# Designing a minibinder for a Eubacteriales collagen triple helix repeat family protein

The site on this Eubacteriales collagen triple helix repeat family protein posed a problem of mixed chemistry. Its loops set nonpolar side chains, which favor burial, among polar groups and backbone atoms, which need water or a hydrogen-bonding partner. An 81-residue, three-helix minibinder had to accommodate both.

Target sequence, possibly a single domain: MTGATGVGIAEYAYIYNLGLQVVPIEADISFSNNGVILGNITHALGTAPIILGDAGTYSIWFNASCNEPNQFALFQNGAAVAGAIYGSGAGTQPNPGMVMVIANAGDVLTLRNHSSAAAVTLQTLAGGTQSNADAAILIQKMT

Starting binder: SKEKVERYMKKARKLYELHGDINEIKNNIKVVKMQIEQTEEKLKDTDLSPKLRRRMEDDLELFQEILKKLEEFLKEVEAQQ

The two are predicted to dock like this:
């Protein structure tokens, strides 16, 4: 028996930062750019918060690439999401993470320098001359 | 620390050398100002441990110096226009 014919994911967002940023401990990454966004997900350029306008279950992938060893966590309404604290034990490495969250309409997501030893520097010009996406978040509403 | 300020500014100058885009400097200033505001707001929490408070205060001093240097750099670039 095959499952019901599904529709594609109707709400999604790619939000990222290009360029130089130092993120203090317990502060949130500011994202300079919006990529493709469809649905009721909003983000003002150069700010930290991302607003999930609709309730649902969201699949979220994120990365912070820093010069320093670090821990970053996805925060939802100012609280760390369970299982979404990710670390890199060495500098100059990406620190990717992923998590599923259940959200209410209007919930606020941020990506926070949580529990690192100090402020961290997002690594731009990594391996080259272009501003790279040194922090990014990919959001897909699953239901 | 002074070393972090120097490393930050070296990268900021290299970005301008490579891209020639004054808006990148302006955007960096906006980001640093926002980080200062976030840190100042967090320092209002009376329940911060002494160690965490000290680290946040050090971060604030770092960003204040970076902001000063970025504003000087912006003026330097504007004078070249």
């Amino acid at each position: 028996m095959t499952g019901a014919t599904g529709v594609g994911i109707a709400e999604y967002a790619y939000i990222y930062n290009l360029g130089l940023q130092v993120v203090p401990i317990e502060a949130d990454i500011s994202f300079s750019n919006n990529g493709v966004i469809l649905g009721n997900i909003t983000h003002a350029l150069g700010t930290a918060p991302i607003i999930l306008g609709d309730a649902g279950t969201y699949s979220i992938w994120f990365n912070a690439s820093c010069n320093e060893p670090n821990q970053f966590a996805l925060f939802q309404n100012g609280a760390a999401v369970a299982g979404a604290i990710y670390g890199s034990g060495a500098g100059t490495q990406p620190n990717p993470g992923m998590v599923m969250v259940i959200a209410n309409a209007g919930d606020v997501l941020t990506l926070r320098n949580h529990s690192s030893a100090a402020a961290v520097t997002l690594q731009t010009l990594a391996g080259g001359t272009q501003s790279n996406a040194d922090a990014a978040i990919l959001i897909q509403k699953m239901t | 620390s002074k070393e972090k300020v120097e490393r930050y500014m070296k990268k900021a100058r290299k970005l301008y050398e490579l891209h020639g885009d004054i808006n990148e400097i302006k955007n960096n200033i906006k980001v640093v100002k926002m980080q200062i505001e976030q840190t100042e707001e967090k320092l209002k929490d009376t329940d911060l441990s002494p160690k965490l408070r000290r680290r946040m205060e050090d971060d604030l001093e770092l960003f204040q110096e970076i902001l000063k240097k970025l504003e000087e750099f912006l003026k330097e670039v504007e004078a070249q226009q």

All structures, and all verdicts on stronger or weaker binding, came from computation rather than experiment. Each round mutated the baseline, the best binder so far, and was compared with it. Residues belong to the binder unless marked as the target's.

## Round 1: M34P+D59H

M34P+D59H weakened predicted binding. M34 in helix 2 had rested on target G46 and T47, and D59 in helix 3 on target P24. The mutant could not be placed reliably, so its contacts were unknown. Proline lacks a backbone NH and may have disrupted helix 2.

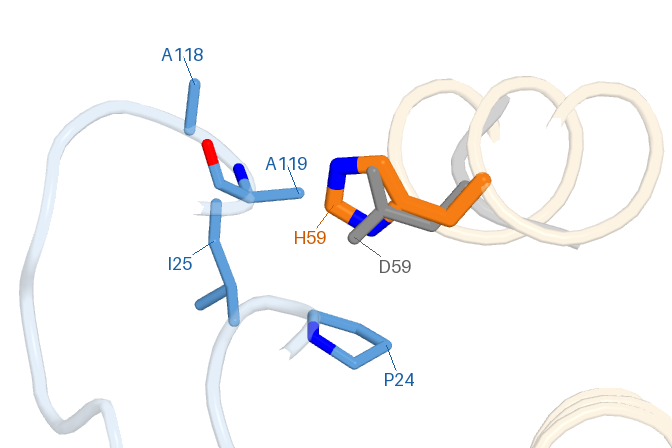
D59H near target P24, I25, A118 and A119, with the old side chain gray, the new one orange and target residues blue. In every panel, a dashed line is a polar contact in that particular model; a bond that most other predictions lack is treated as absent in the text.

## Round 2: Y8K+H19A+M34T

With Y8K+H19A+M34T, predicted binding was much weaker. In helix 1, Y8 had covered target L20 and V22, while H19 had hydrogen-bonded to the backbone of target T129. M34 had met target G46 and T47. No dependable pose emerged. Replacing an aromatic ring with a charge beside nonpolar residues was one plausible cost.

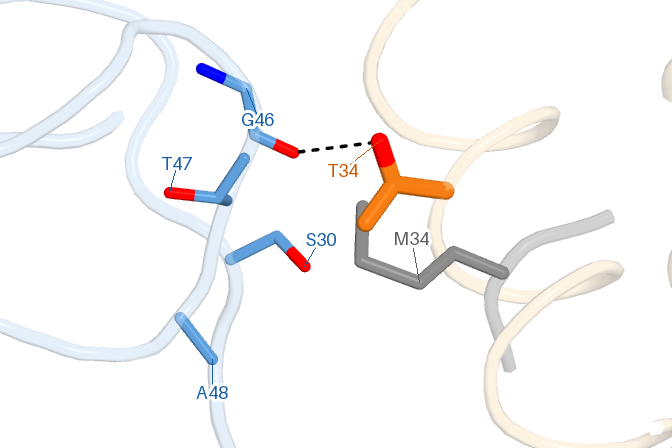
M34T with target S30, G46, T47 and A48.

## Round 3: K11L+K14R

K11L+K14R, both in helix 1, strengthened predicted binding and became the baseline. K11 had touched target L20 and T124 and hydrogen-bonded to the latter's backbone. L11 kept only the L20 contact, and R14 lay against target L125 as K14 had. Removing a charge beside a leucine may have helped, though neither mutation was tested alone.

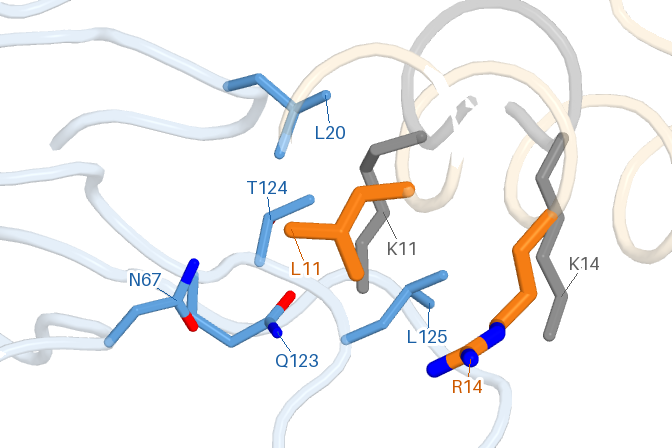
K11L and K14R with target L20, N67, T124 and L125.

## Round 4: K4H+A12V

Predicted binding was essentially unchanged by K4H+A12V, so the baseline stood. In helix 1, K4 had formed a salt bridge with target E68 and a backbone hydrogen bond with target A119. H4 instead sat against target A119 and V120 and hydrogen-bonded to target T121, apparently an even trade. Alanine and valine at position 12 both only grazed target L20.

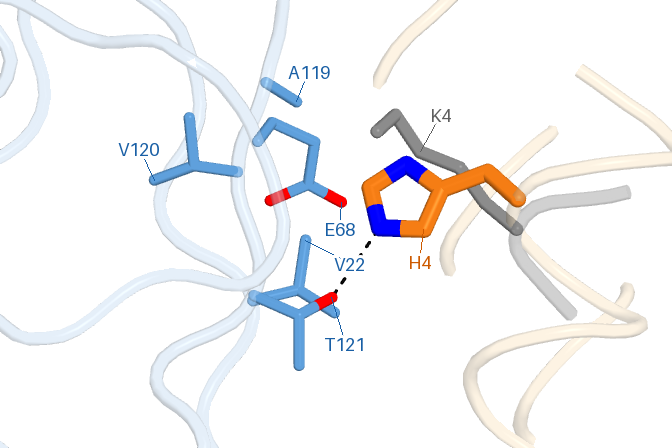
K4H with target E68, A119, V120 and T121.

## Round 5: H19N+R55G

H19N+R55G left predicted binding far weaker. N19 lost the hydrogen bond to the backbone of target T129 and merely brushed target S131. In helix 3, G55 retained little of the arginine's contact with target I25. New contacts formed elsewhere, but glycine's flexibility may have destabilized the helix.

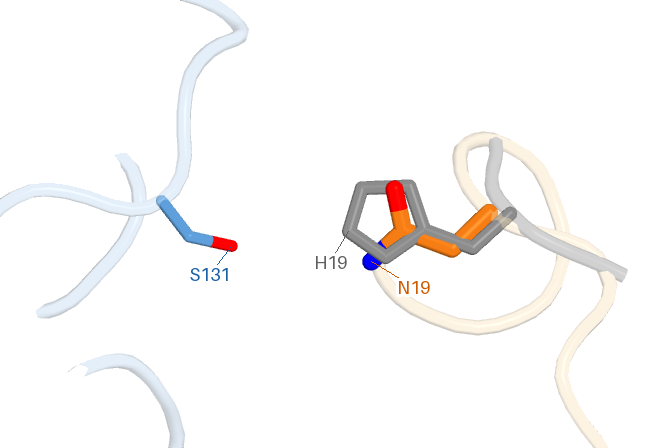
H19N near target S131, with the old binder overlaid on the new pose.

## Round 6: L11E+M56H

Stronger predicted binding followed L11E+M56H, and both were carried forward. E11 preserved the contact with target L20 and added a hydrogen bond to target N67, as glutamate's nonpolar stem and polar tip allow. Position 56 in helix 3 had no consistent target contact before or after, so its contribution was unclear.

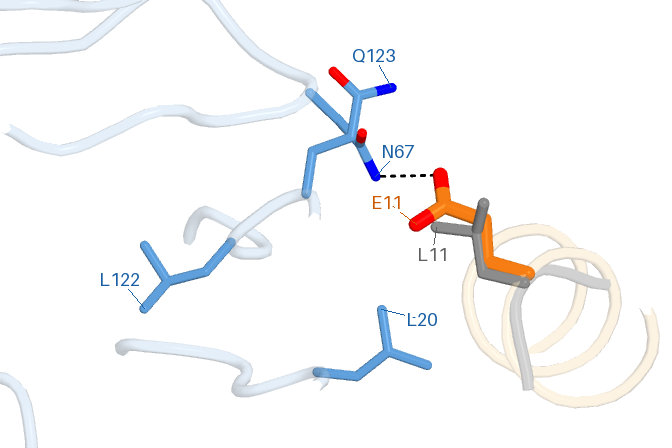
L11E with target L20, N67, L122 and Q123.

## Round 7: Q35A+L62K

Q35A+L62K made predicted binding stronger and gave a new baseline. In helix 2, Q35 had hydrogen-bonded to the backbone of target V22, whereas A35 nestled against target P24. A methyl group may have fitted better beside the proline ring. In helix 3, K62 gave up the leucine's faint contact with target V22. Elsewhere, Y8 reached target T121 and D59 left target P24.

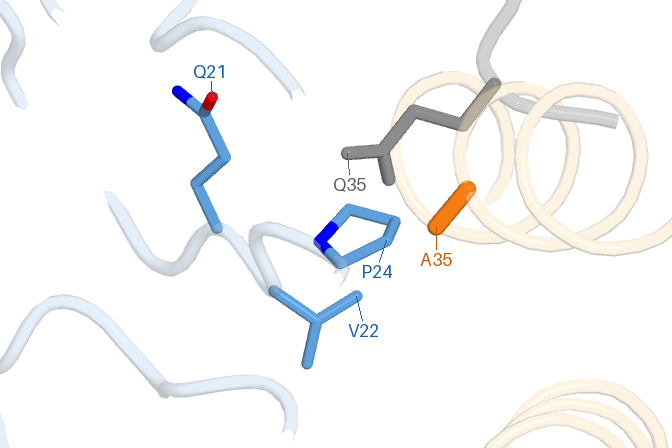
Q35A with target Q21, V22 and P24.

## Round 8: T39W+F63Y

T39W+F63Y made little difference to predicted binding and was not kept. In helix 2, T39 had skimmed target P24, while W39 spread over target V22, P24 and A119. F63 in helix 3 had covered those same residues, but Y63 retained only V22 and hydrogen-bonded to target T121. The tryptophan seemed to take over surface that was already covered.

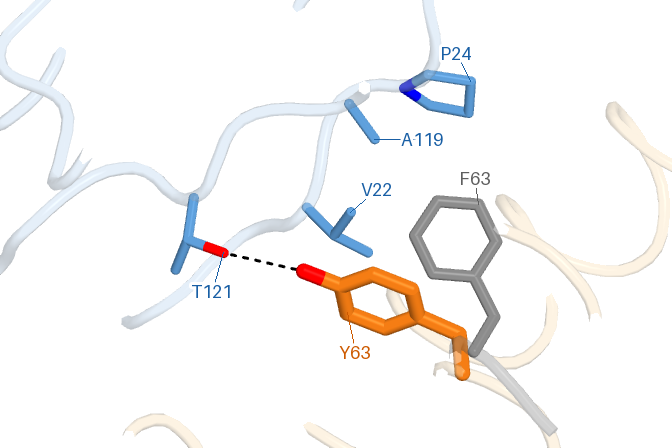
F63Y with target V22, P24, A119 and T121.

## Round 9: E6K+E11A+K62E

Predicted binding grew stronger with E6K+E11A+K62E, which became the baseline. A11 still touched target L20, and L15 gained contact with it, perhaps because alanine left more room. R14 and H19 lost hydrogen bonds to the target backbone. Positions 6 and 62 stayed off the interface, so their charge reversals could have acted only indirectly.

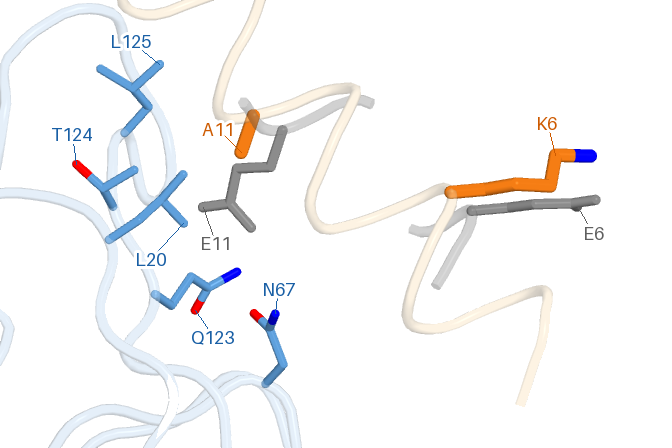
E11A and E6K with target L20, N67, T124 and L125.

## Round 10: A35Q+K42N

A35Q+K42N, both in helix 2, sharply weakened predicted binding. Q35 exchanged alanine's contact with target P24 for hydrogen bonds to target Q21 and the V22 backbone. N42 hardly reached target E26, whose negative charge had suited the longer, positive lysine. D59 and F63 also lost interactions with target A119, suggesting that helix 3 had shifted.

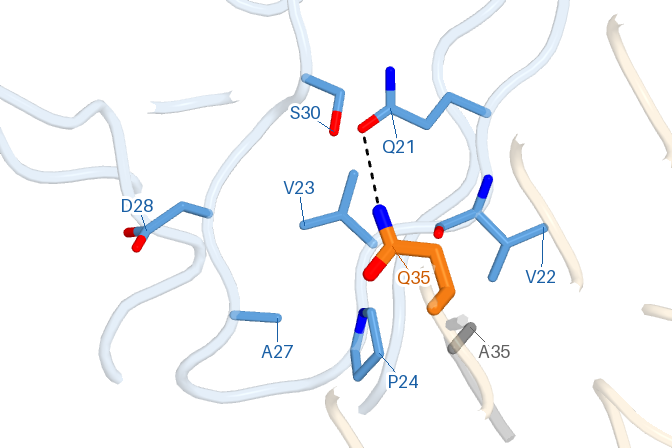
A35Q with target Q21, V22, V23 and P24.

## Round 11: A12Y+D59W

Predicted binding was weaker for A12Y+D59W, and the binder took a different pose. A12 had been at the edge of target L20, and D59 had hydrogen-bonded to the backbone of target A119. Y12 now met target L45, and W59 met target N77 and V108. The large rings may not have fitted the original arrangement.

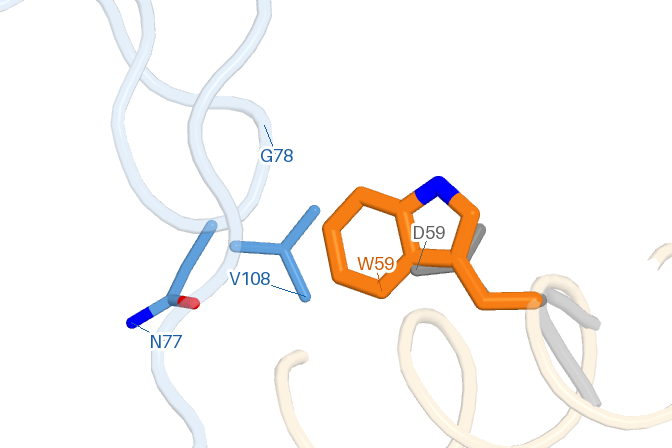
D59W near target N77, G78 and V108, with the old binder overlaid on the new pose.

## Round 12: A11E+Q38R

A11E+Q38R produced much weaker predicted binding. E11 touched target L20 and hydrogen-bonded to target N67, but L15 lost its L20 contact. In helix 2, R38 swapped slight contacts with target P24 and A27 for a hydrogen bond to the backbone of target D28. The added polar interactions apparently did not make up for poorer nonpolar contact.

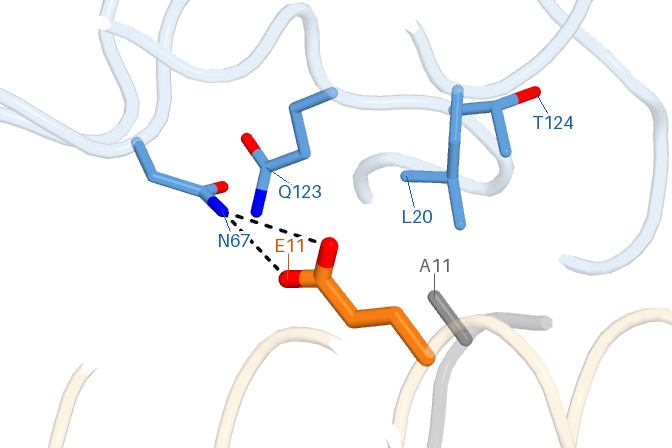
A11E with target L20, N67, Q123 and T124.

## Round 13: A11E+A35Q

Under A11E+A35Q, predicted binding was far weaker. E11 again bonded to target N67, and Q35 left target P24 for the backbone of target V22. L15 came away from target L20, and V31 from target Q21. The longer side chains may have held the helices off the surface. Glutamate had been part of a gain in round 6, but there it replaced leucine in a different background.

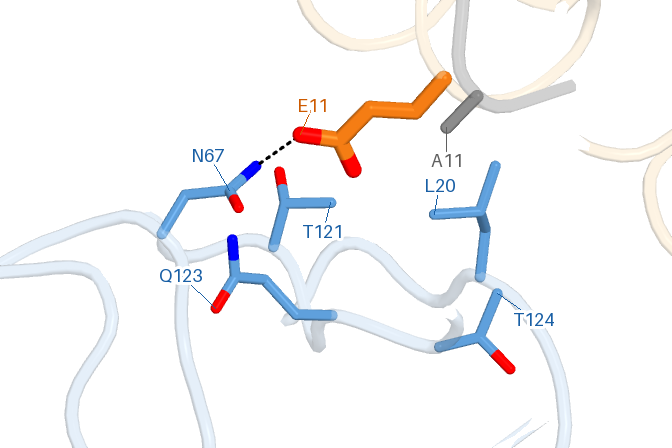
A11E with target L20, N67, T121, Q123 and T124.

## Round 14: A35Q+Q38R

A35Q+Q38R also weakened predicted binding greatly. Q35 again traded target P24 for the V22 backbone, and R38 only brushed target D28, S30 and A48. R55 and F63 lost contacts along target A117 to A119. Because every pairing of A11E, A35Q and Q38R fared badly, no single one explained all the losses.

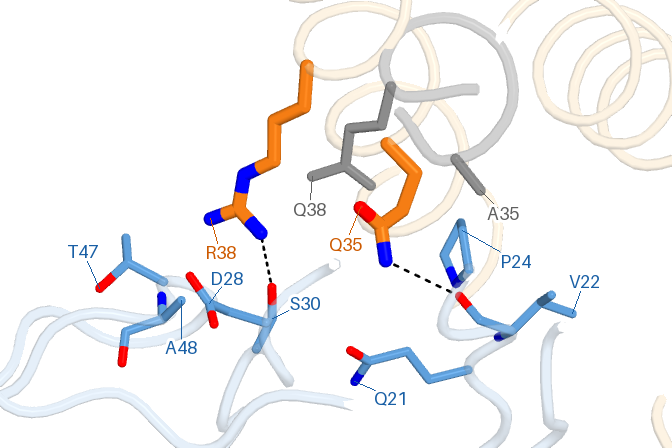
A35Q and Q38R with target V22, P24, D28, S30 and A48.

## Round 15: L15M+R55S

Predicted binding held about level with L15M+R55S, and the baseline stayed. In helix 1, M15 covered target L20, T124 and L125 just as leucine had, consistent with their similar size and nonpolar character. S55 lost the arginine's contacts with target I25 and A118 but still hydrogen-bonded to the backbone of target A117. A long side chain appeared dispensable there.

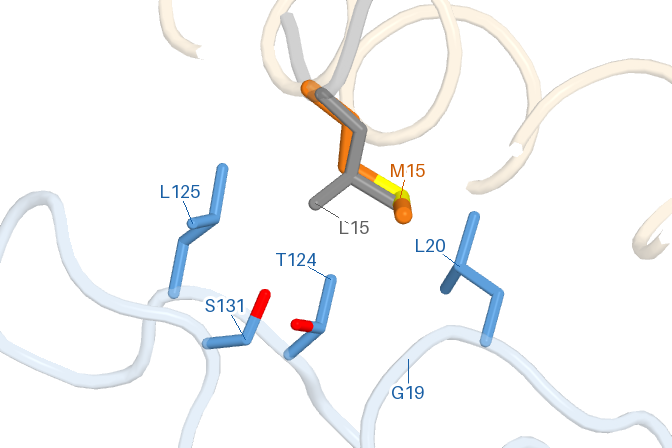
L15M with target L20, T124, L125 and S131.

## Round 16: Y8F+V31A+K42E

Y8F+V31A+K42E gave weaker predicted binding. F8 kept its ring on target L20 and V22 and also reached target T121. In helix 2, A31 lost valine's contact with target Q21, and E42 scarcely touched target E26. Repulsion between the glutamates was a plausible cause, though it was not isolated.

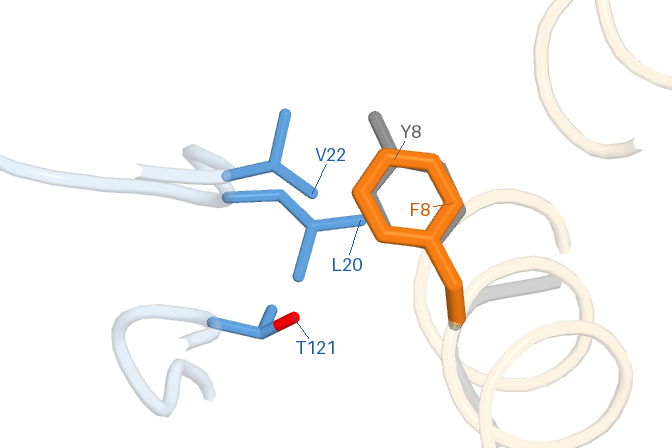
Y8F with target L20, V22 and T121.

## Round 17: V32P+A35L

V32P+A35L caused a large drop in predicted binding. V32 had lightly touched target V22, and A35 had sat against target P24. The mutant's placement was too uncertain to assign contacts. Proline may have kinked helix 2, or leucine may have been too bulky for alanine's place.

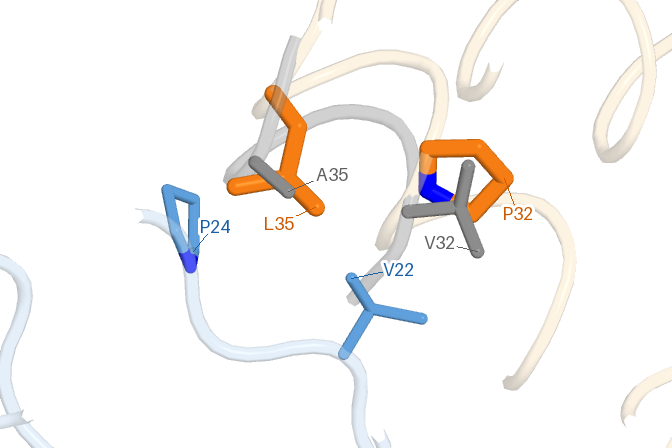
A35L and V32P with target V22 and P24.

## Round 18: L18A+V31N

L18A+V31N left predicted binding about the same and was not adopted. In helix 1, A18 no longer reached target L125 and T129. N31 maintained valine's contact with target Q21 and added a hydrogen bond to the backbone of target V22. Either the effects offset each other or both were small.

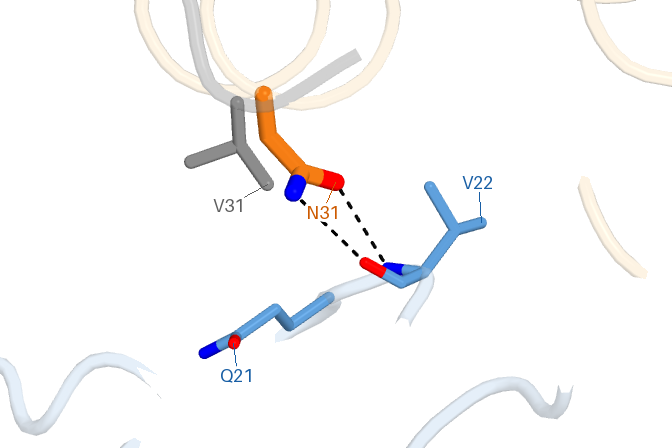
V31N with target Q21 and V22.

## Final design

The round 9 baseline was the best overall, with a confidently modelled interface and far stronger predicted binding than the start. Its net mutations were E6K+K11A+K14R+Q35A+M56H+L62E.

Final binder: SKEKVKRYMKAARRLYELHGDINEIKNNIKVVKMAIEQTEEKLKDTDLSPKLRRRHEDDLEEFQEILKKLEEFLKEVEAQQ

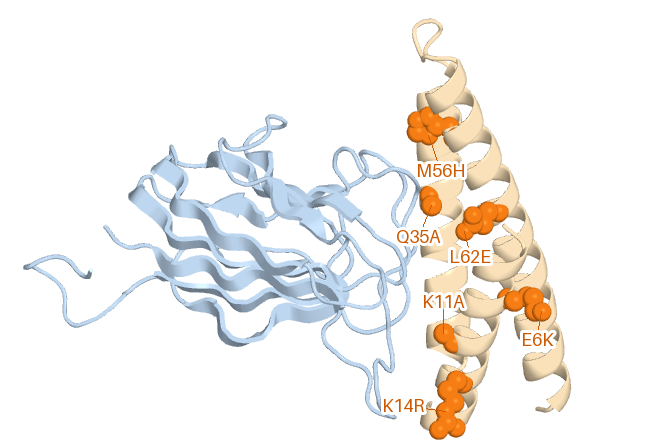
The final complex, with the target pale blue, the binder pale orange and side chains that differ from the start as orange spheres.

## What the target wants from a binder

The predictions favored close nonpolar contact with target L20, V22, P24 and L125. Aromatic rings at binder positions 8 and 63 and leucine or methionine at 15 supplied the bulk. Alanine at 11 and 35 seemed to let the helices settle close to the target.

Around that core, the favored design placed K4 by target E68, R14 along target L125, K42 by target E26 and D59 at the backbone of target A119. Positions 4, 18, 31 and 55 tolerated some substitutions. Mutations always came in groups, so these individual preferences remained inferences.

The predictions disfavored variants with proline or glycine inside helices, rings at 59, lysine at 8, arginine at 38, asparagine or glutamate at 42, or longer side chains at 35. They gave little reason to add hydrogen bonds at the expense of a close nonpolar fit.